# Fitting a nanobody to a PTS transporter subunit

How does a binder cover a greasy patch of protein while accommodating the charged side chains around it? That is the problem posed by this site on the PTS sugar transporter subunit IIA from Aerococcus, where helices, strands and loops mix isoleucines and leucines with lysines and glutamates.

The target sequence: MNPSFEGLVSYYPIESVKDRFTVYEKFEKVCQKHQIIDKDYRLSNEFLKREEAGDIEIAPGVVMPHWKDSKILESKIIISPLRPSLAKWNEEIDEVVLVIAVIIKENENETTLKQIISFIQALAKEDFINQLLNGEDFEK

The starting nanobody: QVQLQESGGGLVQAGGSLRLSCAASGSISSISIVGWYRQAPGKQREFVAISVIDSSLYAGSVKGRFTISRDNAKNTVYLQMNSLEPEDTAVYYCNVRKGFGNYWGQGTQVTVSA

Co-folded model of the target and the binder:
């Protein structure tokens, strides 16, 4: 699950990025490499489009870019602490310490959808967010 | 802080349809988890439908008959109920989870007569 990008959830800490565009490009490249998306699909552009609708900050310093599309080949959750944090994410969101990308394929099966929904429900617990930021429980 | 107000319940004969609405006092977006639950007399509240990031799940007993939808511009969640059966009789509750908040409406009664 964690180190090989296998399964639904992957832990992917990101170091020394200057802006959110670089974060999104890293997500795009790793998803292309692991055939989560087609090699020509520009997932980074779709995340930027989603930001235009607002409401991606789910807790102070925690953002959840997300996208659902027929060109997504596998659903995926990417847990990315930023080391160091970004002081400014965009015009509306300041410091970000944790990025949680949620990518959903069209017509996903019921078992996988239940796992995705359960994961998002767990984000309502501050203790769970802290565990994701540290990576400790996710690795186990 | 979100306050929820359900409407659209009532008495309907078997085979009929109803559309429940749930008006939210605050904004809801694609990352808000929205859902419908119901409670019949003497039973525990049970899951009916849930939706997040344009993806939906349904209880087996209502799959194919009920449809959850939302209009984020109007901050409203819907439950379209078709081919109603007497066993669908219950108080229906709207639920919205946003951030750390978990919000419930007061419920609306749906009664399906034979």
């Amino acid at each position: 699950m964690n180190p090989s990008f296998e399964g639904l959830v992957s832990y992917y800490p990101i170091e020394s990025v200057k802006d959110r565009f670089t974060v999104y490009e890293k997500f795009e490249k790793v998803c292309q490499k692991h055939q989560i998306i087609d090699k020509d699909y520009r997932l980074s552009n779709e995340f930027l489009k989603r930001e235009e609708a607002g409401d991606i900050e789910i807790a102070p310093g925690v953002v959840m870019p997300h996208w659902k599309d027929s060109k997504i080949l596998e659903s995926k959750i990417i847990i990315s602490p930023l080391r160091p944090s970004l002081a400014k994410w965009n015009e509306e969101i300041d410091e970000v310490v944790l990025v949680i990308a949620v990518i959903i394929k069209e017509n996903e099966n019921e078992t996988t959808l239940k796992q995705i929904i359960s994961f998002i429900q767990a984000l309502a617990k501050e203790d769970f967010i802290n565990q994701l930021l540290n990576g400790e429980d996710f690795e186990k | 802080q979100v306050q929820l107000q359900e409407s659209g319940g009532g008495l309907v004969q078997a085979g009929g349809s109803l559309r429940l609405s749930c008006a939210a006092s605050g904004s809801i977006s694609s990352i808000s988890i929205v859902g419908w639950y119901r409670q019949a007399p003497g039973k525990q509240r049970e899951f009916v439908a849930i939706s997040v990031i344009d993806s939906s799940l349904y209880a087996g007993s209502v799959k194919g008959r009920f449809t959850i939808s939302r209009d984020n511009a109007k901050n409203t969640v819907y439950l379209q109920m078709n081919s109603l059966e007497p066993e669908d009789t219950a108080v229906y509750y709207c639920n919205v989870r946003k951030g750390f908040g978990n919000y419930w409406g007061q419920g609306t009664q749906v009664t399906v007569s034979a």

Numbering runs sequentially along each chain rather than by an antibody scheme. Each mutant changes the current lead, the best nanobody so far, and is compared with it. All structures and outcomes here are computed predictions about the interface, not measurements.

1. What happens on changing Ser30 to Tyr, in the CDR1 loop, where the serine hydrogen bonds to the target's Arg50 and His66? Predicted affinity is lower. Tyrosine rests against both residues but bonds to neither, and the binder's Ile31 loses touch with target Ile56. The ring is probably a poor substitute for a small, well-placed hydroxyl.

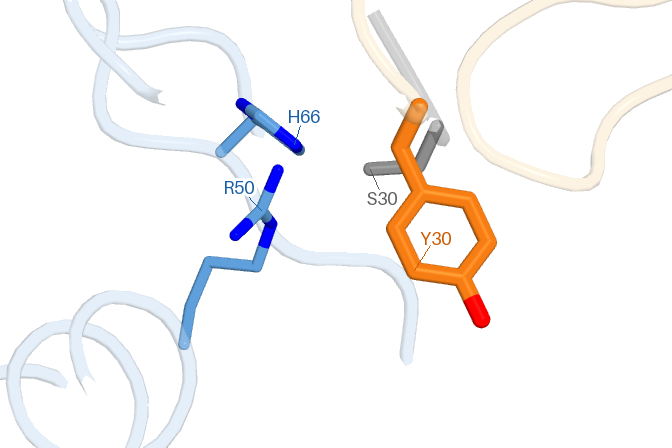
Ser30 to Tyr, with the old side chain in gray, the new one in orange, and target Arg50 and His66 in blue. Each close-up shows one of several predicted models, with close polar atoms joined by dashes; the text goes by what most predictions agree on, which may be fewer bonds.

2. What about Ser32 to Asn with Ile33 to Pro? In CDR1, Ser32 has no stable partner, while Ile33 lies against the target's helical Ile120 and Gln121. The modelled interface improves, and both changes enter the current lead. Asn32 stays uninvolved and Pro33 keeps both partners. Elsewhere, binder Ile53 reaches target Ile120, and binder Ile50 and Arg97 engage target Gln121. Proline may favorably reshape the loop, though the credit cannot be divided.

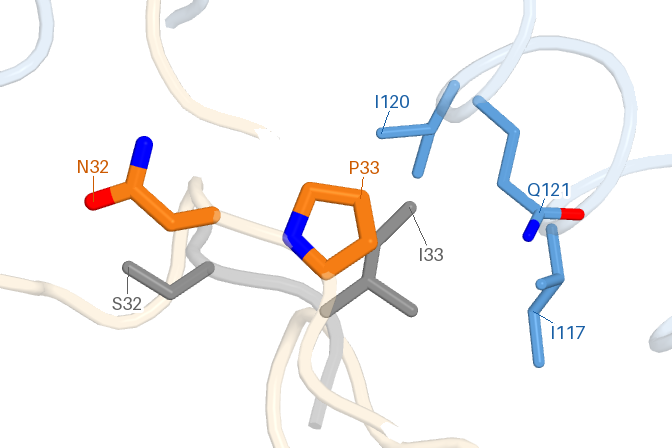
Ser32 to Asn and Ile33 to Pro, with target Ile117, Ile120 and Gln121.

3. How does Ile53 to Ser fare alongside Phe100 to Asn? Ile53, in CDR2, touches target His66, Val102, Ile104 and Ile120, while Phe100, in CDR3, touches target Ala59, Ala124, Lys125, Glu126 and Ile129. This is a far poorer predicted binder. It cannot be placed reliably on the target, plausibly because two hydrophobic anchors vanish together.

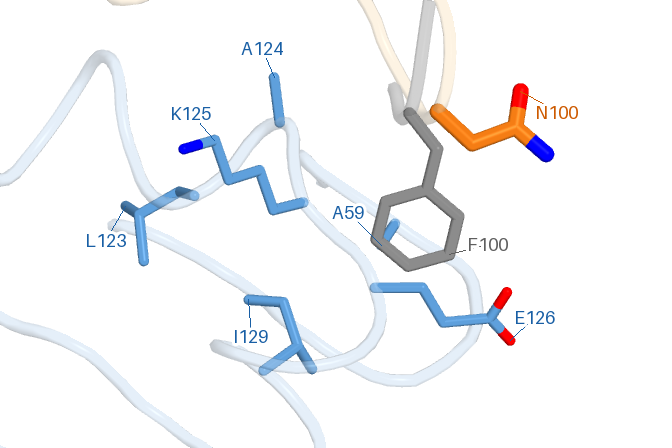
Phe100 to Asn, laid onto the current lead's pose near target Ala59, Ala124 and Ile129.

4. Does Ile53 to Leu matter to that first, largely strand-built patch? Predicted affinity is about the same, and the current lead keeps isoleucine. Leucine holds the same partners and adds target Met64, suggesting that either branching pattern fits.

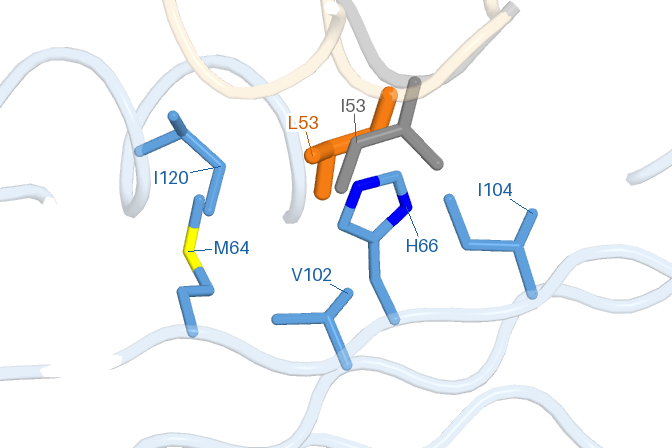
Ile53 to Leu, with target Met64, His66, Val102, Ile104 and Ile120.

5. And Ile53 to Ser alone, against the same patch? The modelled interface deteriorates sharply. Serine retains only target His66, giving up Val102, Ile104 and Ile120. Taken with the leucine result, this implies a need for enough hydrocarbon to cover those nonpolar side chains.

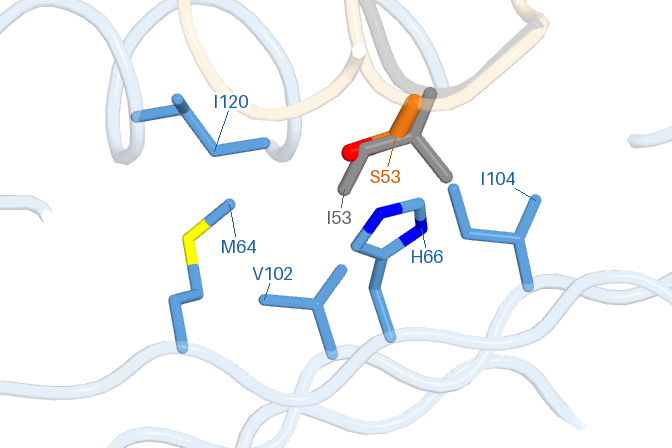
Ile53 to Ser, with target His66, Val102, Ile104 and Ile120.

6. What follows from Asp54 to Gly plus Leu57 to Met, both in CDR2? The backbone of Asp54 hydrogen bonds to target Lys68, and Leu57 leans on the target's helical Leu113, Lys114 and Ile117. The pair is predicted to impair binding severely. Glycine preserves the backbone bond, while methionine lets go of Leu113. That modest difference does not readily explain so large a drop.

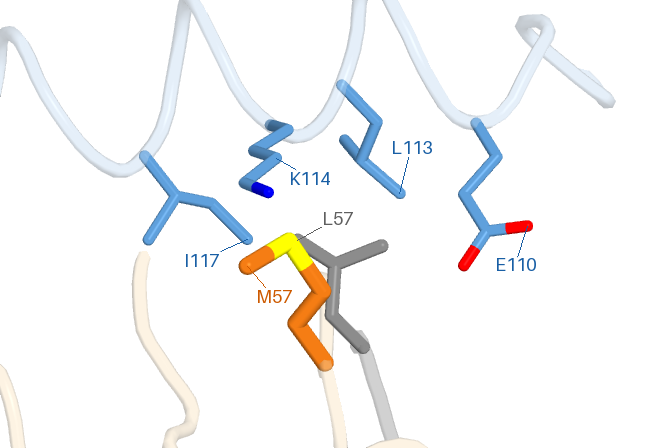
Leu57 to Met, with target Glu110, Leu113, Lys114 and Ile117.

7. What does Ser55 to Ile do, given that this CDR2 serine hydrogen bonds to target Lys68 and touches Leu113? Predicted affinity is higher, and the change joins the current lead. Isoleucine nestles among target Ile104, Leu113, Ile116 and Ile117. Burying this greasy surface apparently outweighs losing both the serine's bond and binder Arg97's hold on target Gln121.

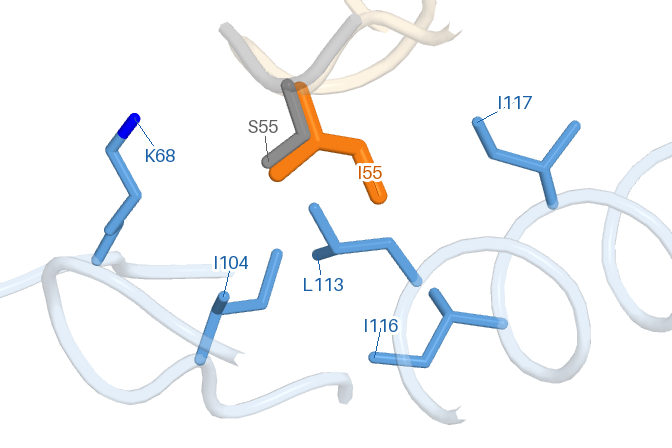
Ser55 to Ile, with target Lys68, Ile104, Leu113, Ile116 and Ile117.

8. How about Asp54 to Leu, at the residue whose backbone bonds to target Lys68? The mutant is a poorer predicted binder. The bond survives and leucine finds no new partner, so the contacts leave this result unexplained.

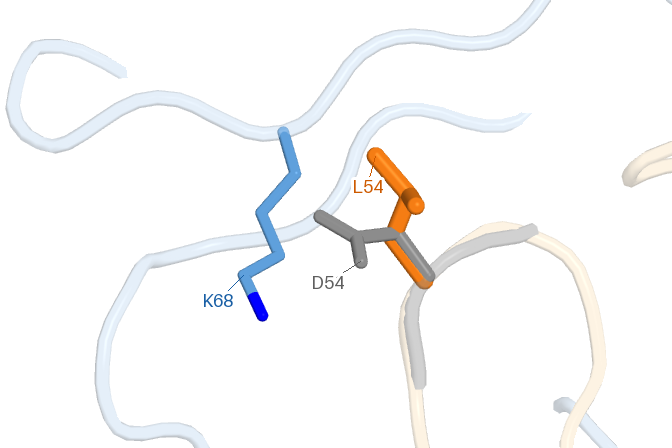
Asp54 to Leu, beside target Lys68.

9. What comes of combining Ser29 to Glu, Ile50 to His and Ile55 to Trp? Ser29, in CDR1, grazes target Asp55. In CDR2, Ile50 meets target Ile117 and Gln121, and Ile55 occupies the patch around target Leu113. Predicted affinity is much lower. Glu29 now lies against the likewise acidic Asp55, His50 hydrogen bonds to Gln121 but leaves Ile117, and Trp55 keeps isoleucine's partners. Binder Ser30 also loses target Arg50, and binder Ile53 loses target Val102. Repulsion, lost packing or crowding could each contribute.

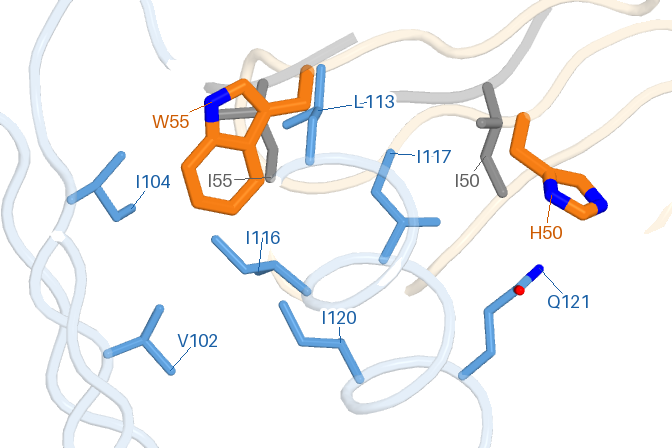
Ile50 to His and Ile55 to Trp, with target Ile104, Leu113, Ile117 and Gln121.

10. What if CDR2 takes Ile55 to Lys, Leu57 to Ile and Tyr58 to Phe? Ile55 sits in its nonpolar patch, Leu57 spans target Glu110, Leu113, Lys114 and Ile117, and Tyr58 only brushes Glu110. The modelled interface deteriorates greatly. Lys55 loses target Ile116 and Ile117 and approaches Lys68, whose bond to binder Asp54 disappears. Ile57 keeps Lys114 and Ile117, and Phe58 remains peripheral. The neighboring positive charges are a plausible cause, though this mutant does not isolate them.

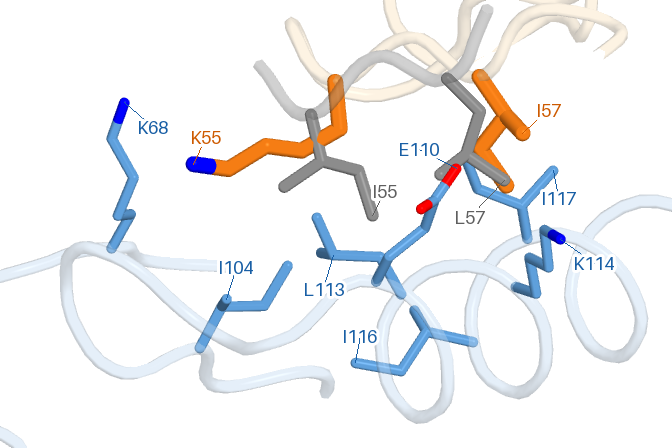
Ile55 to Lys and Leu57 to Ile, with target Lys68, Leu113, Lys114 and Ile117.

11. What is the effect of Asp54 to Gly alone, at the backbone contact with target Lys68? Predicted binding is essentially unchanged, and the current lead stands. The bond persists, as it needs no side chain. This points toward Met57 as the trouble in the sixth mutant, although binder position 55 differs between the two.

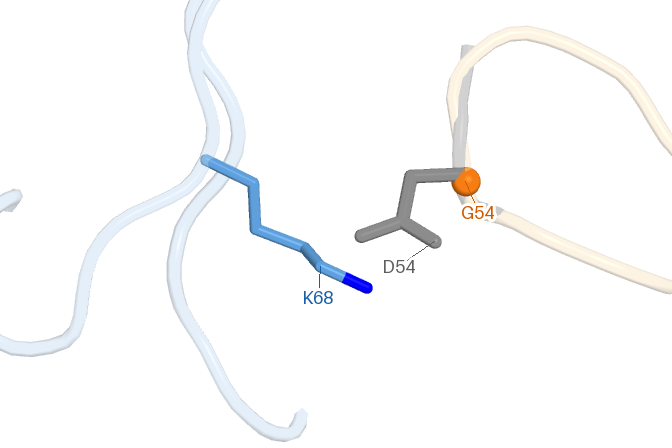
Asp54 to Gly, beside target Lys68.

12. And when Asp54 to Gly comes with Leu57 to Asp and Arg97 to Gln? Asp54 bonds to target Lys68, Leu57 lies along the target helix from Glu110 to Ile117, and Arg97, in CDR3, scarcely reaches target Gln121. The combination is predicted to improve binding, and all three changes enter the current lead. Gln97 hydrogen bonds to the backbone of target Ile120 and Gln121 and touches Ala124. Gly54 only skims Lys68, while Asp57 meets target Lys114 but sits near the like-charged Glu110. Glutamine's bonds offer an attractive explanation, but its share cannot be separated from the others.

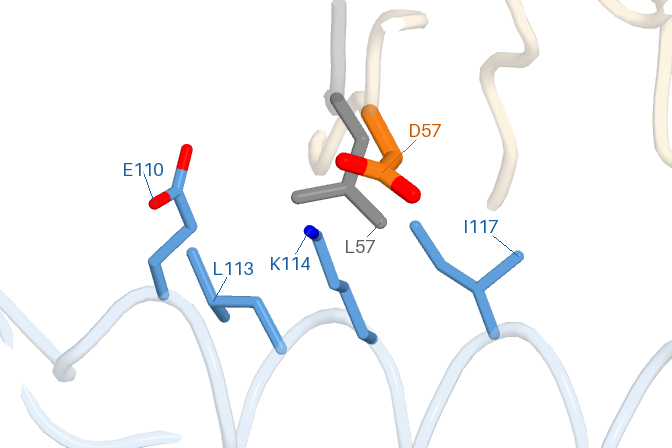
Leu57 to Asp, with target Glu110, Leu113, Lys114 and Ile117.

13. How do Pro33 to Met and Phe100 to Gly play out? Proline touches target Ile120, and the phenyl ring sits among target Ala59, Ala124, Ile129 and their neighbors. The result is a poorer predicted binder. Met33 contacts target Ile120 and Gln121, but Gly100 makes no lasting contact and binder Gln97 loses its hydrogen bonds. Removing the ring may loosen CDR3, though methionine could also play a part.

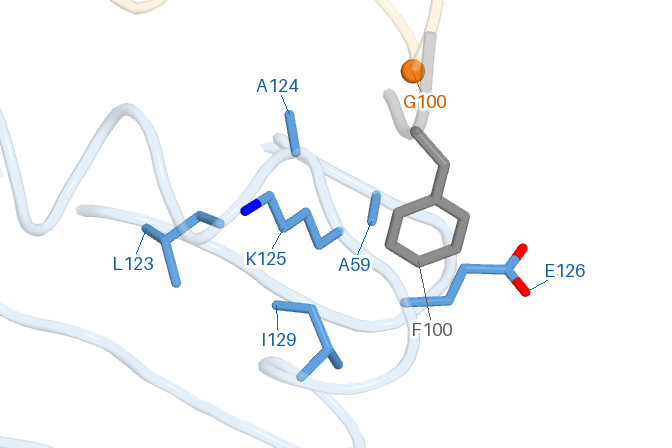
Phe100 to Gly, with target Ala59, Ala124, Lys125, Glu126 and Ile129.

14. What about Pro33 to Tyr with Ile53 to Gln? Both old residues touch target Ile120, and Ile53 also covers His66, Val102 and Ile104. Predicted affinity is far lower. Tyr33 shifts to target Gln121, Gln53 loses Ile104, and binder Gln97 again gives up its bonds. A polar amide probably suits the greasy patch badly, and tyrosine's bulk may add to the cost.

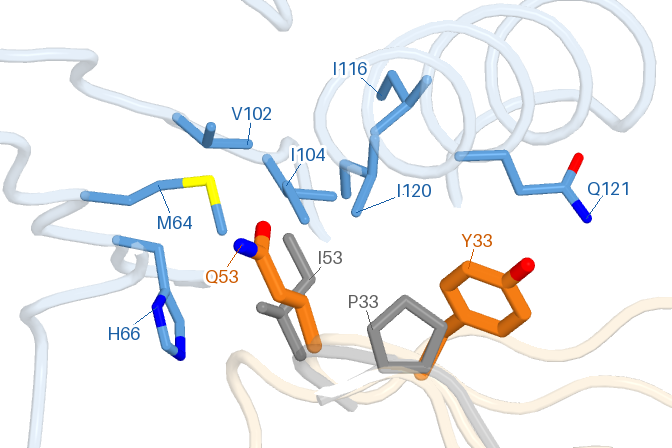
Pro33 to Tyr and Ile53 to Gln, with target His66, Val102, Ile104, Ile120 and Gln121.

15. What happens when CDR1 takes Ser30 to Gly, Ile31 to Thr and Pro33 to Lys? Ser30 bonds to target Arg50 and His66, Ile31 lines the target loop from Asp55 to Ile58 along with Met64, and Pro33 meets target Ile120. Together they are predicted to impair binding greatly. Gly30 has no stable partner, Thr31 keeps only Ile58 and Met64, and Lys33 moves to target Gln121. Binder Gln97's bonds also vanish, so several losses probably add up.

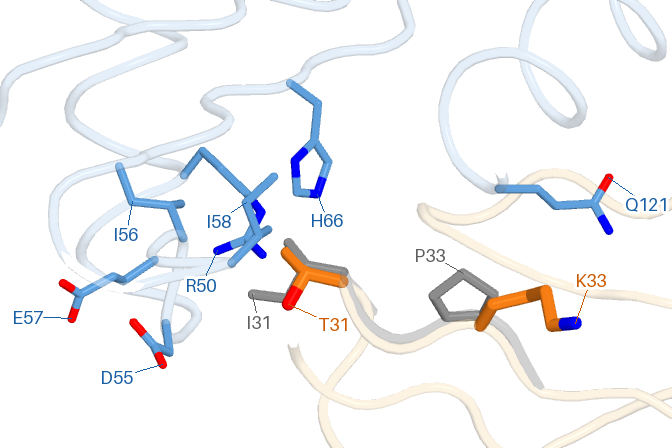
Ile31 to Thr and Pro33 to Lys, with target Asp55, Ile56, Glu57, Ile58 and Gln121.

16. Where do Ile31 to Ser and Ile55 to Val leave the design? Ile31 lines that same target loop, and Ile55 contacts target Ile104, Leu113, Ile116 and Ile117. Predicted affinity holds roughly level, and neither change is kept. Valine retains only Leu113 and Ile117, but Ser31 hydrogen bonds to target Arg50 and the backbone of Met64. Binder Ser29 and Gly99 also gain bonds, to target Arg50 and Ile58 respectively. New polar contacts may offset the lost packing.

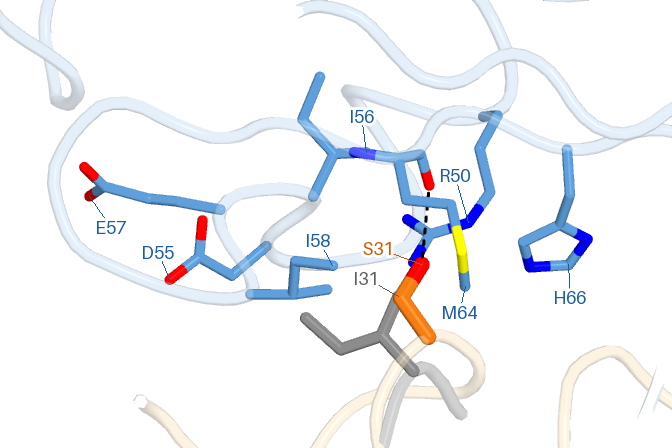
Ile31 to Ser, with target Arg50, Ile56, Ile58 and Met64.

The best design overall is the twelfth mutant, a far better predicted binder than the start, with a confidently modelled interface. It carries Ser32 to Asn, Ile33 to Pro, Asp54 to Gly, Ser55 to Ile, Leu57 to Asp and Arg97 to Gln.

Its sequence: QVQLQESGGGLVQAGGSLRLSCAASGSISSINPVGWYRQAPGKQREFVAISVIGISDYAGSVKGRFTISRDNAKNTVYLQMNSLEPEDTAVYYCNVQKGFGNYWGQGTQVTVSA

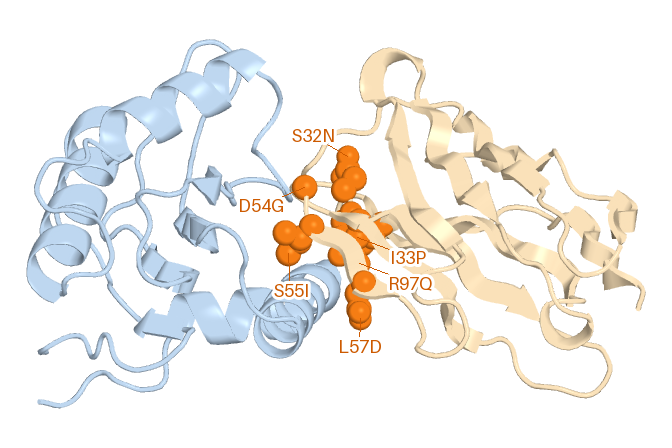
The final complex, with the target in pale blue, the binder in pale orange, and side chains that differ from the start as orange spheres.

So what does this target want? The predictions favor a hydrophobic center in CDR2, with isoleucine or leucine at binder position 53 against the target's strands, and isoleucine at 55 between strand and helix. Binder Ile50 and Val52 extend that cover over target Ile117, while binder Phe100 fills a separate patch near target Ala124.

Around this center, they favor a small hydrogen-bonding side chain at binder position 30. Proline at 33 and glutamine at 97, which reaches the target's backbone, also look useful, though their evidence comes from combined changes. In suitable company, binder position 31 accepts either packing or hydrogen bonding and position 57 accepts aspartate, while 54 takes aspartate or glycine.

The clearest things to avoid in the binder are serine at 53, tyrosine at 30 and leucine at 54. More tentatively, the predictions argue against removing the ring at 100, replacing Pro33 with a large side chain, or putting great bulk or a positive charge at 55, close to the target's Lys68.